# Designing a minibinder for a bacterial polymerase nucleotidyl transferase domain-containing protein

Target sequence: MTKEDIKEILSANREVLRKYKVKSIALFGSYVRNEQREDSDIDLLVEFGEDVTLFDFVDLQDSLSEILGKKVCIVSRRGLSKYIGPYILKEAEAIGEGL

Starting binder: RKEEVLDLLRDMKSKASPELAEKVQALIDFVEDVEDDPESLLDAAFTIMNALNFLAKEGEDISPEDVRLIKRYMIKLAEVFQ

Co-folded model of the target and the binder:
Amino acid sequence: MTKEDIKEILSANREVLRKYKVKSIALFGSYVRNEQREDSDIDLLVEFGEDVTLFDFVDLQDSLSEILGKKVCIVSRRGLSKYIGPYILKEAEAIGEGL
Amino acid sequence: RKEEVLDLLRDMKSKASPELAEKVQALIDFVEDVEDDPESLLDAAFTIMNALNFLAKEGEDISPEDVRLIKRYMIKLAEVFQ
């Protein structure tokens, strides 16, 4: 599975992103760098809307793992560490512009 | 609300393996420096969610029992802010 495959699948499932109050979603980590192994997690940076709950965080991660057939690790833009945040933001590639 | 988050993390630490417990202690230390107001605590909760996810993805060096513990406590954290 490639980063292009992930972008296509997520773009085709915008209803799920809307259900969990996603304002934007971006790919980062090994998949965005084309350094993924077969057992690599899919790393997604998510910006949620103001009405998000921490349950939405958990439920979205589970739903996306099901849709992609691979373990998904979500990082919320809210609460992003000052030390790690810039590195993630620098490499992140947006998915489905206009969400 | 801050004390509820700390109590939750301390409970998690008591049930974790030594390696995970050490990382949970770092989260406890982080929360102790967070201001006791609703916005700061919610920001911290998302930071903790991010950190717990990262800890669960370290796969081969983390036991299935610790992964299950992490997932359970992510739900418990969500319940604190319900």

All structures and outcomes here are computational predictions, not laboratory measurements.

## Mutant 1

Problem: How do N50L and L77E affect the starting binder, the first template?

Solution: The mutant underperforms badly in silico and is discarded. Binder Asn50, in helix 3, lies against target Val75 and Ser76 and hydrogen-bonds to the Ser76 backbone, which a leucine side chain cannot do. Binder Leu77, in helix 4, only grazes target Leu54. The lost bond is a plausible cause, but the mutant cannot be placed reliably on the target.

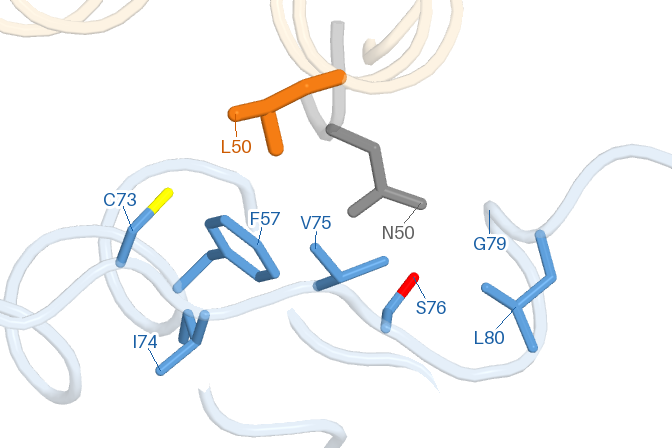
N50L near target Val75 and Ser76, with the old side chain gray, the new one orange and target residues blue. The close-ups each come from a single predicted structure, whose polar contacts are dashed; the discussion ignores those that don't recur across predictions.

## Mutant 2

Problem: What happens with D43N and F46L in helix 3?

Solution: This pair underperforms by a wide margin, so the template stays. Binder Asp43's salt bridge to target Arg78 becomes a hydrogen bond, and binder Glu39 loses its own bridge there. Unlike phenylalanine, binder Leu46 misses target Val52 and Phe57. Lost charge pairing and aromatic packing probably outweigh the contacts gained elsewhere.

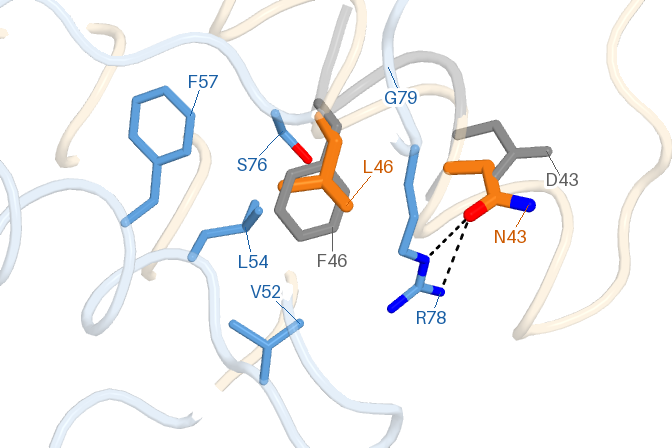
F46L and D43N with target Val52, Leu54, Phe57 and Arg78.

## Mutant 3

Problem: How does the binder's C-terminal end respond to A78K and Q82Y?

Solution: The mutant strongly underperforms and is dropped. Binder Lys78 keeps alanine's contacts with target Leu54 and Phe55, adding Val58 and a salt bridge to Asp59. However, binder Tyr82 only brushes target Phe55, where glutamine rested, and binder Met74 and Ile75 lose target Val58. The added bulk may unsettle helix 4.

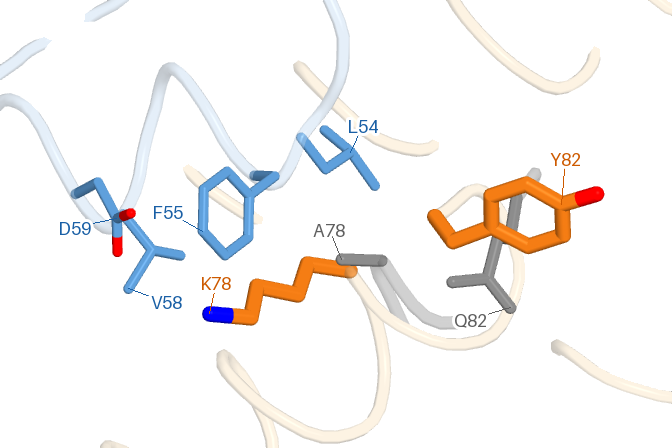
A78K and Q82Y with target Leu54, Phe55, Val58 and Asp59.

## Mutant 4

Problem: What do R1M, at the N-terminus, and L42M, in helix 3, do?

Solution: Together they outperform the template in silico, and both are carried forward. Binder Met42 keeps leucine's contact with target Arg78 and also reaches Leu54. Binder Phe54 gains target Val75, although binder Glu39 loses its salt bridge. Position 1 has no lasting target contact in either form, so flexible hydrophobic packing by Met42 is the likelier explanation, though it is not tested alone.

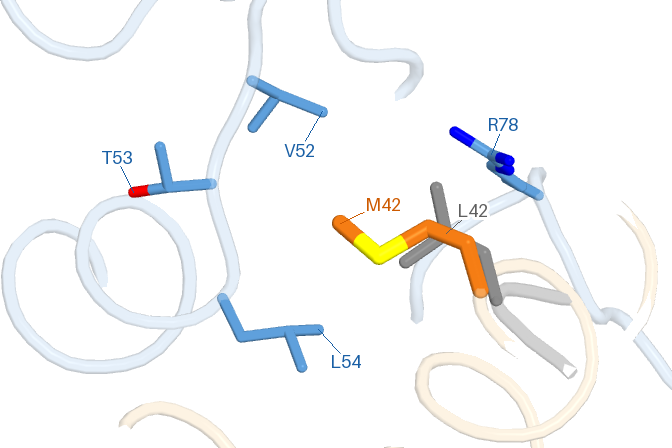
L42M beside target Leu54 and Arg78.

## Mutant 5

Problem: How does helix 3 take N50P and N53Q?

Solution: The mutant underperforms severely and is set aside, with no dependable model of the complex. In the template, binder Asn53 hydrogen-bonds to target Gln61 and the Ile74 backbone. Glutamine may be too long for that geometry, while proline removes binder Asn50's amide and probably distorts the helix.

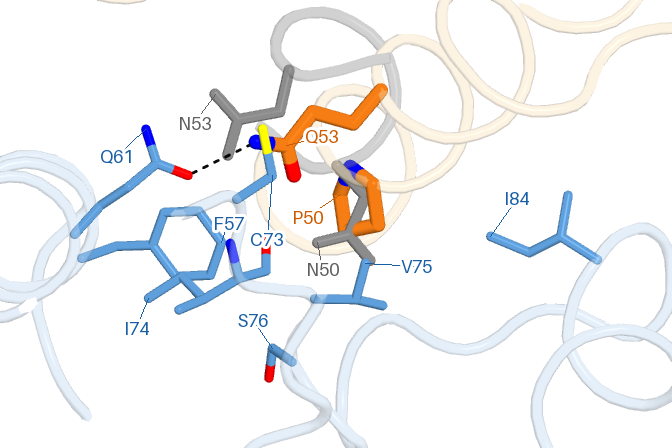
N50P and N53Q with target Gln61, Ile74 and Ser76.

## Mutant 6

Problem: What follows from A78I and E79M in helix 4?

Solution: The pair underperforms, and neither mutation is kept. Binder Ile78 adds target Val58 to alanine's contacts, but binder Met79 gives up glutamate's contact with target Phe55. Binder Phe46, Phe54 and Met74 also lose contacts, suggesting that the mutations shift the fit.

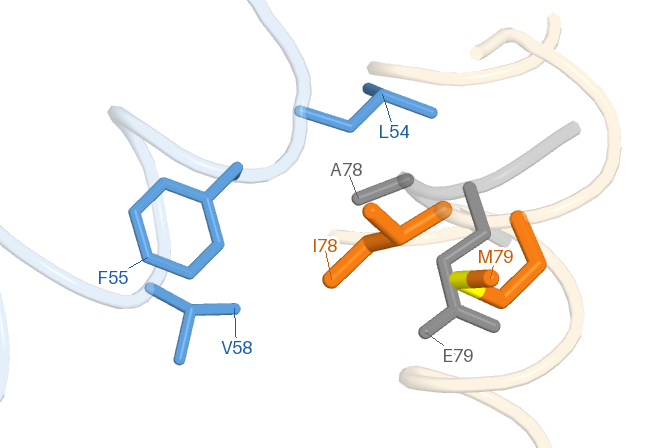
A78I and E79M with target Leu54, Phe55 and Val58.

## Mutant 7

Problem: Does E39D, which shortens an acidic side chain in helix 3, matter?

Solution: The mutant performs about like the template, which is retained. Both glutamate and aspartate only skim target Arg78 here, so there seems to be little to lose.

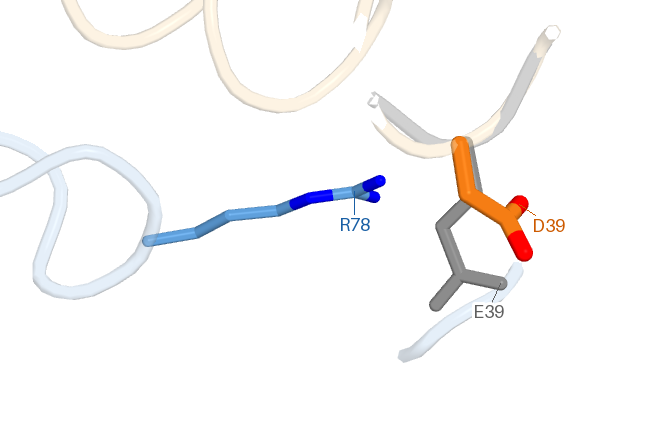
E39D near target Arg78.

## Mutant 8

Problem: What is the effect of M74K in helix 4?

Solution: This mutant outperforms in silico and becomes the template. Binder Met74 lay against target Phe57, whereas Lys74 meets Val58. Binder Lys57 gains contact with target Asp41, and binder Asn53 loses target Cys73. Lysine's hydrocarbon stem may pack while its charge stays solvated, but the contacts do not clearly explain the gain.

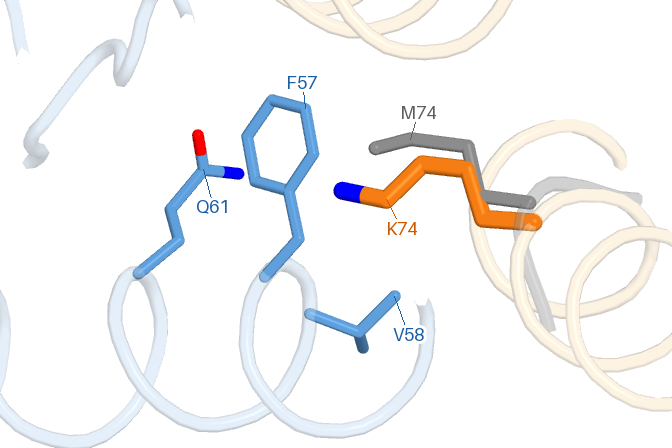
M74K with target Phe57, Val58 and Gln61.

## Mutant 9

Problem: How do the aromatic mutations M42Y and N53F fare in helix 3?

Solution: They underperform heavily and are not adopted. Binder Tyr42 keeps methionine's contacts and adds a hydrogen bond to the target Val52 backbone. Binder Phe53 lies against target Phe57, Gln61 and Ile74 but cannot make asparagine's hydrogen bonds to the latter two. Covering those polar groups without bonding to them may be costly.

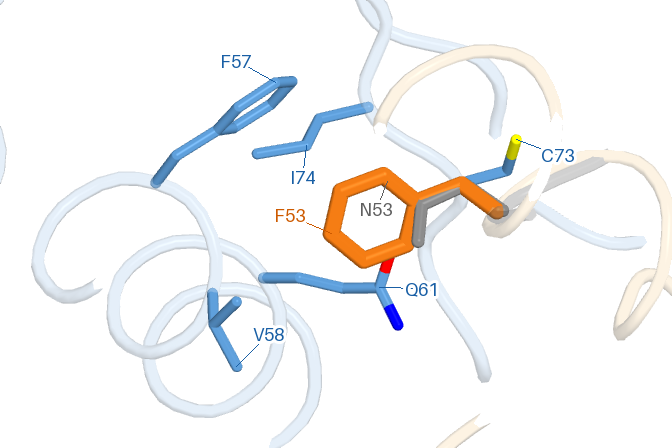
N53F among target Phe57, Gln61 and Ile74.

## Mutant 10

Problem: What does D61I do in a binder loop?

Solution: Predicted performance is essentially unchanged, and the template stays. Neither side chain steadily touches the target. A new contact between binder Phe54 and target Ile84 brings no evident benefit.

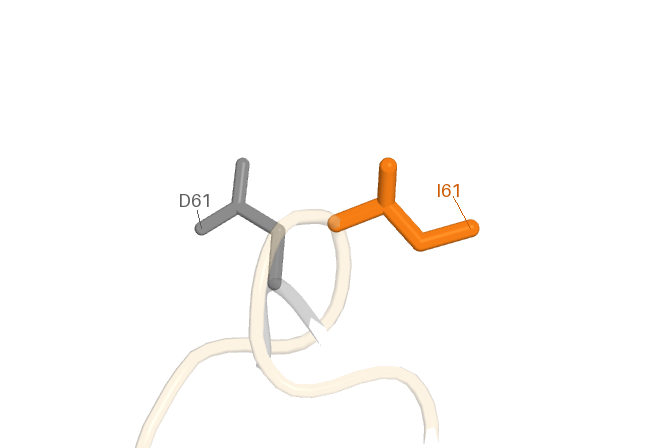
D61I, with no target residue close enough to show.

## Mutant 11

Problem: What about F30H and D33G in helix 2?

Solution: The mutant roughly ties with the template and is not kept. Both positions lack steady target contacts before and after, which probably explains the tolerance.

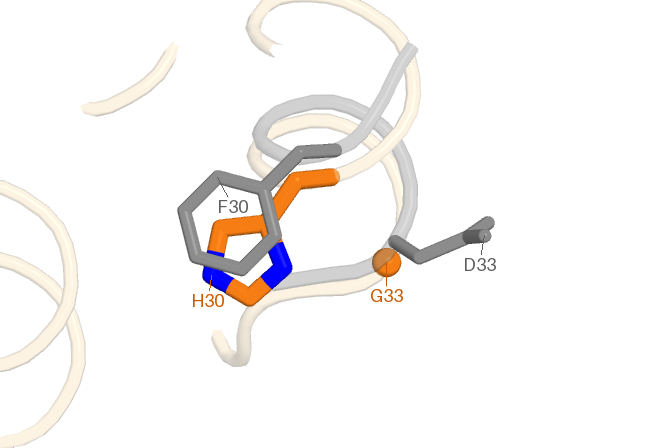
F30H and D33G, with no target residue close enough to show.

## Mutant 12

Problem: What comes of adding charges to helix 3 with N50D and F54K?

Solution: The result underperforms greatly, leaving the template in place. Binder Asp50 keeps asparagine's contacts and adds a hydrogen bond to target Ser76. Binder Phe54 covered target Cys73 and Val75, whereas Lys54 hardly reaches Cys73. Lost hydrophobic packing, the cost of partly burying aspartate, or both could be responsible.

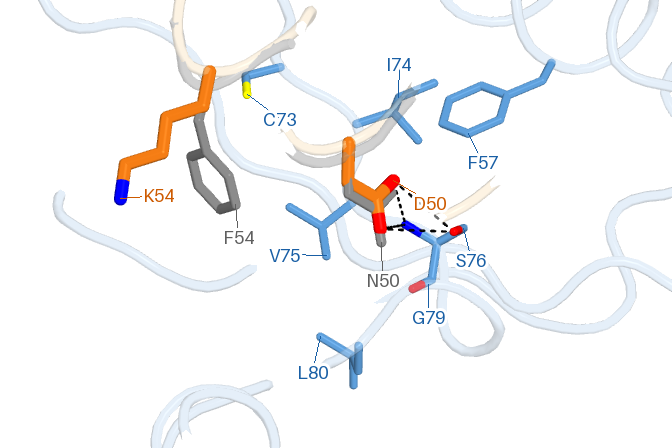
N50D and F54K with target Cys73, Val75 and Ser76.

## Mutant 13

Problem: How does E39D fare now that the template carries M74K?

Solution: Again the two are about level, and the template is retained. This time binder Glu39 has a salt bridge to target Arg78, which the shorter aspartate only grazes. That bridge therefore appears dispensable.

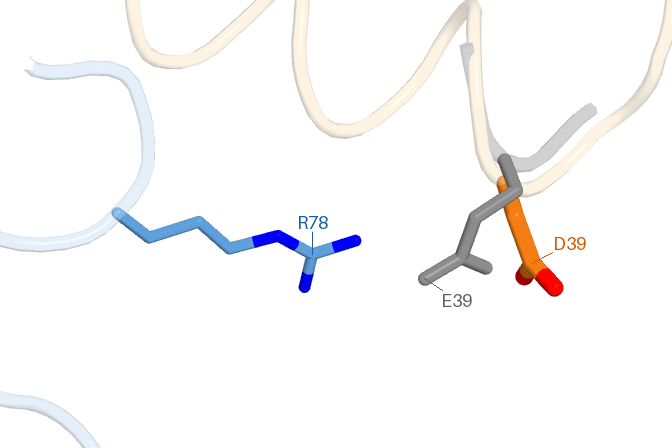
E39D beside target Arg78.

## Mutant 14

Problem: What happens when N50L is combined with E79M?

Solution: The combination underperforms sharply and is discarded, with no trustworthy placement on the target. It removes the binder amide that bonds to the target Ser76 backbone and the glutamate that rests on target Phe55. Either loss could contribute.

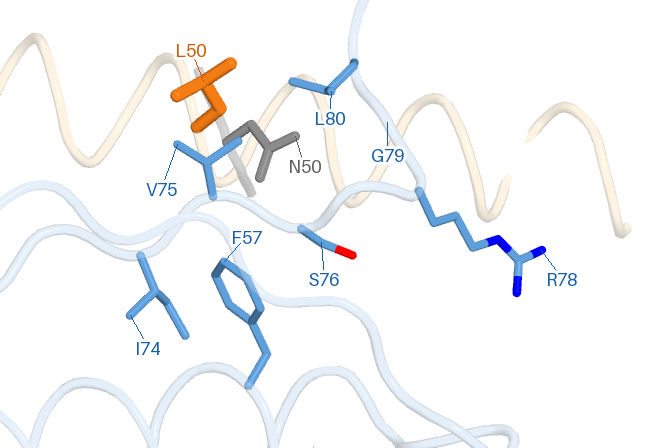
N50L near target Val75, Ser76 and Gly79.

## Mutant 15

Problem: How do neighboring tyrosines, N53Y and F54Y, affect helix 3?

Solution: The mutant underperforms by far, so the template stands. Binder Tyr53 trades asparagine's hydrogen bonds with target Gln61 and Ile74 for one with target Asp43. It also takes over target Cys73 and Val75, the former partners of binder Phe54, while Tyr54 moves to target Ile84 and Ile88. These new contacts apparently cannot replace the original arrangement.

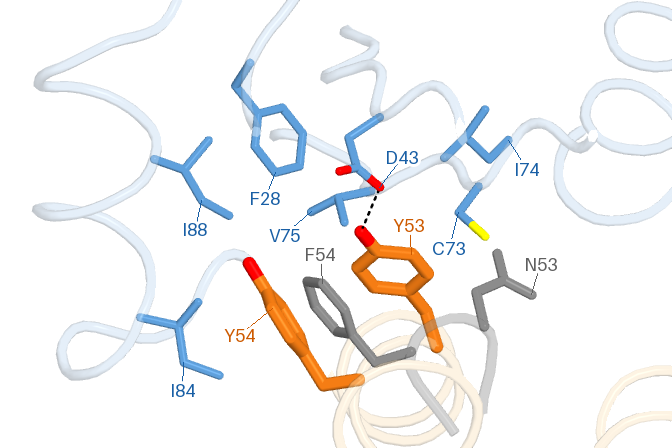
N53Y and F54Y with target Asp43, Cys73, Val75, Ile84 and Ile88.

## Mutant 16

Problem: What do F46V and N50L do together?

Solution: They underperform drastically in silico and are dropped, yielding no reliable bound structure. Binder Phe46 spans target Phe48, Val52, Leu54, Phe57, Ser76 and Arg78. Valine is probably too small for that pocket, and binder Leu50 again cannot bond to the target Ser76 backbone.

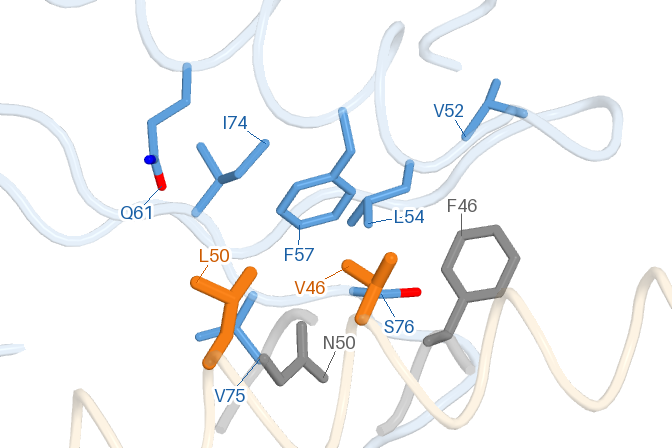
N50L and F46V with target Val52, Leu54, Phe57 and Ser76.

## What the target wants

The best design is mutant 8, which carries R1M, L42M and M74K and far outperforms the starting binder in silico.

Final sequence: MKEEVLDLLRDMKSKASPELAEKVQALIDFVEDVEDDPESLMDAAFTIMNALNFLAKEGEDISPEDVRLIKRYKIKLAEVFQ

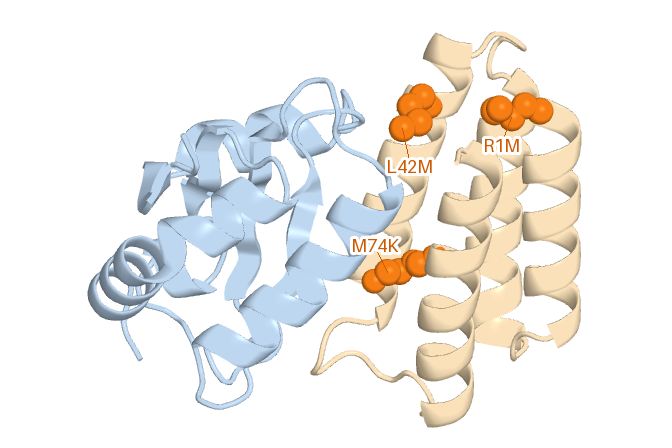
The final complex, with the target pale blue, the binder pale orange and side chains that differ from the start as orange spheres.

The predictions favor an interface carried by binder helices 3 and 4. In helix 3, they favor flexible Met42 against target Leu54 and Arg78, aromatic Phe46 in the pocket around target Leu54 and Phe57, and Phe54 over target Cys73 and Val75. Small neutral amides, binder Asn50 and Asn53, bond to the backbone of the target strand at Ser76 and Ile74. Acidic binder Asp43 pairs with target Arg78.

In helix 4, the predictions favor binder Lys74 and Ile75 against target Val58, with small Ala78 beside target Leu54 and Phe55, and Glu79 on that same Phe55. Binder positions 30, 33, 39 and 61 tolerate the mutations tried.

The predictions argue against replacing either asparagine, shrinking Phe46, neutralizing Asp43, charging position 54 or enlarging Ala78 in the binder. Each of these cautions is inferred from paired mutations, so the individual costs remain uncertain.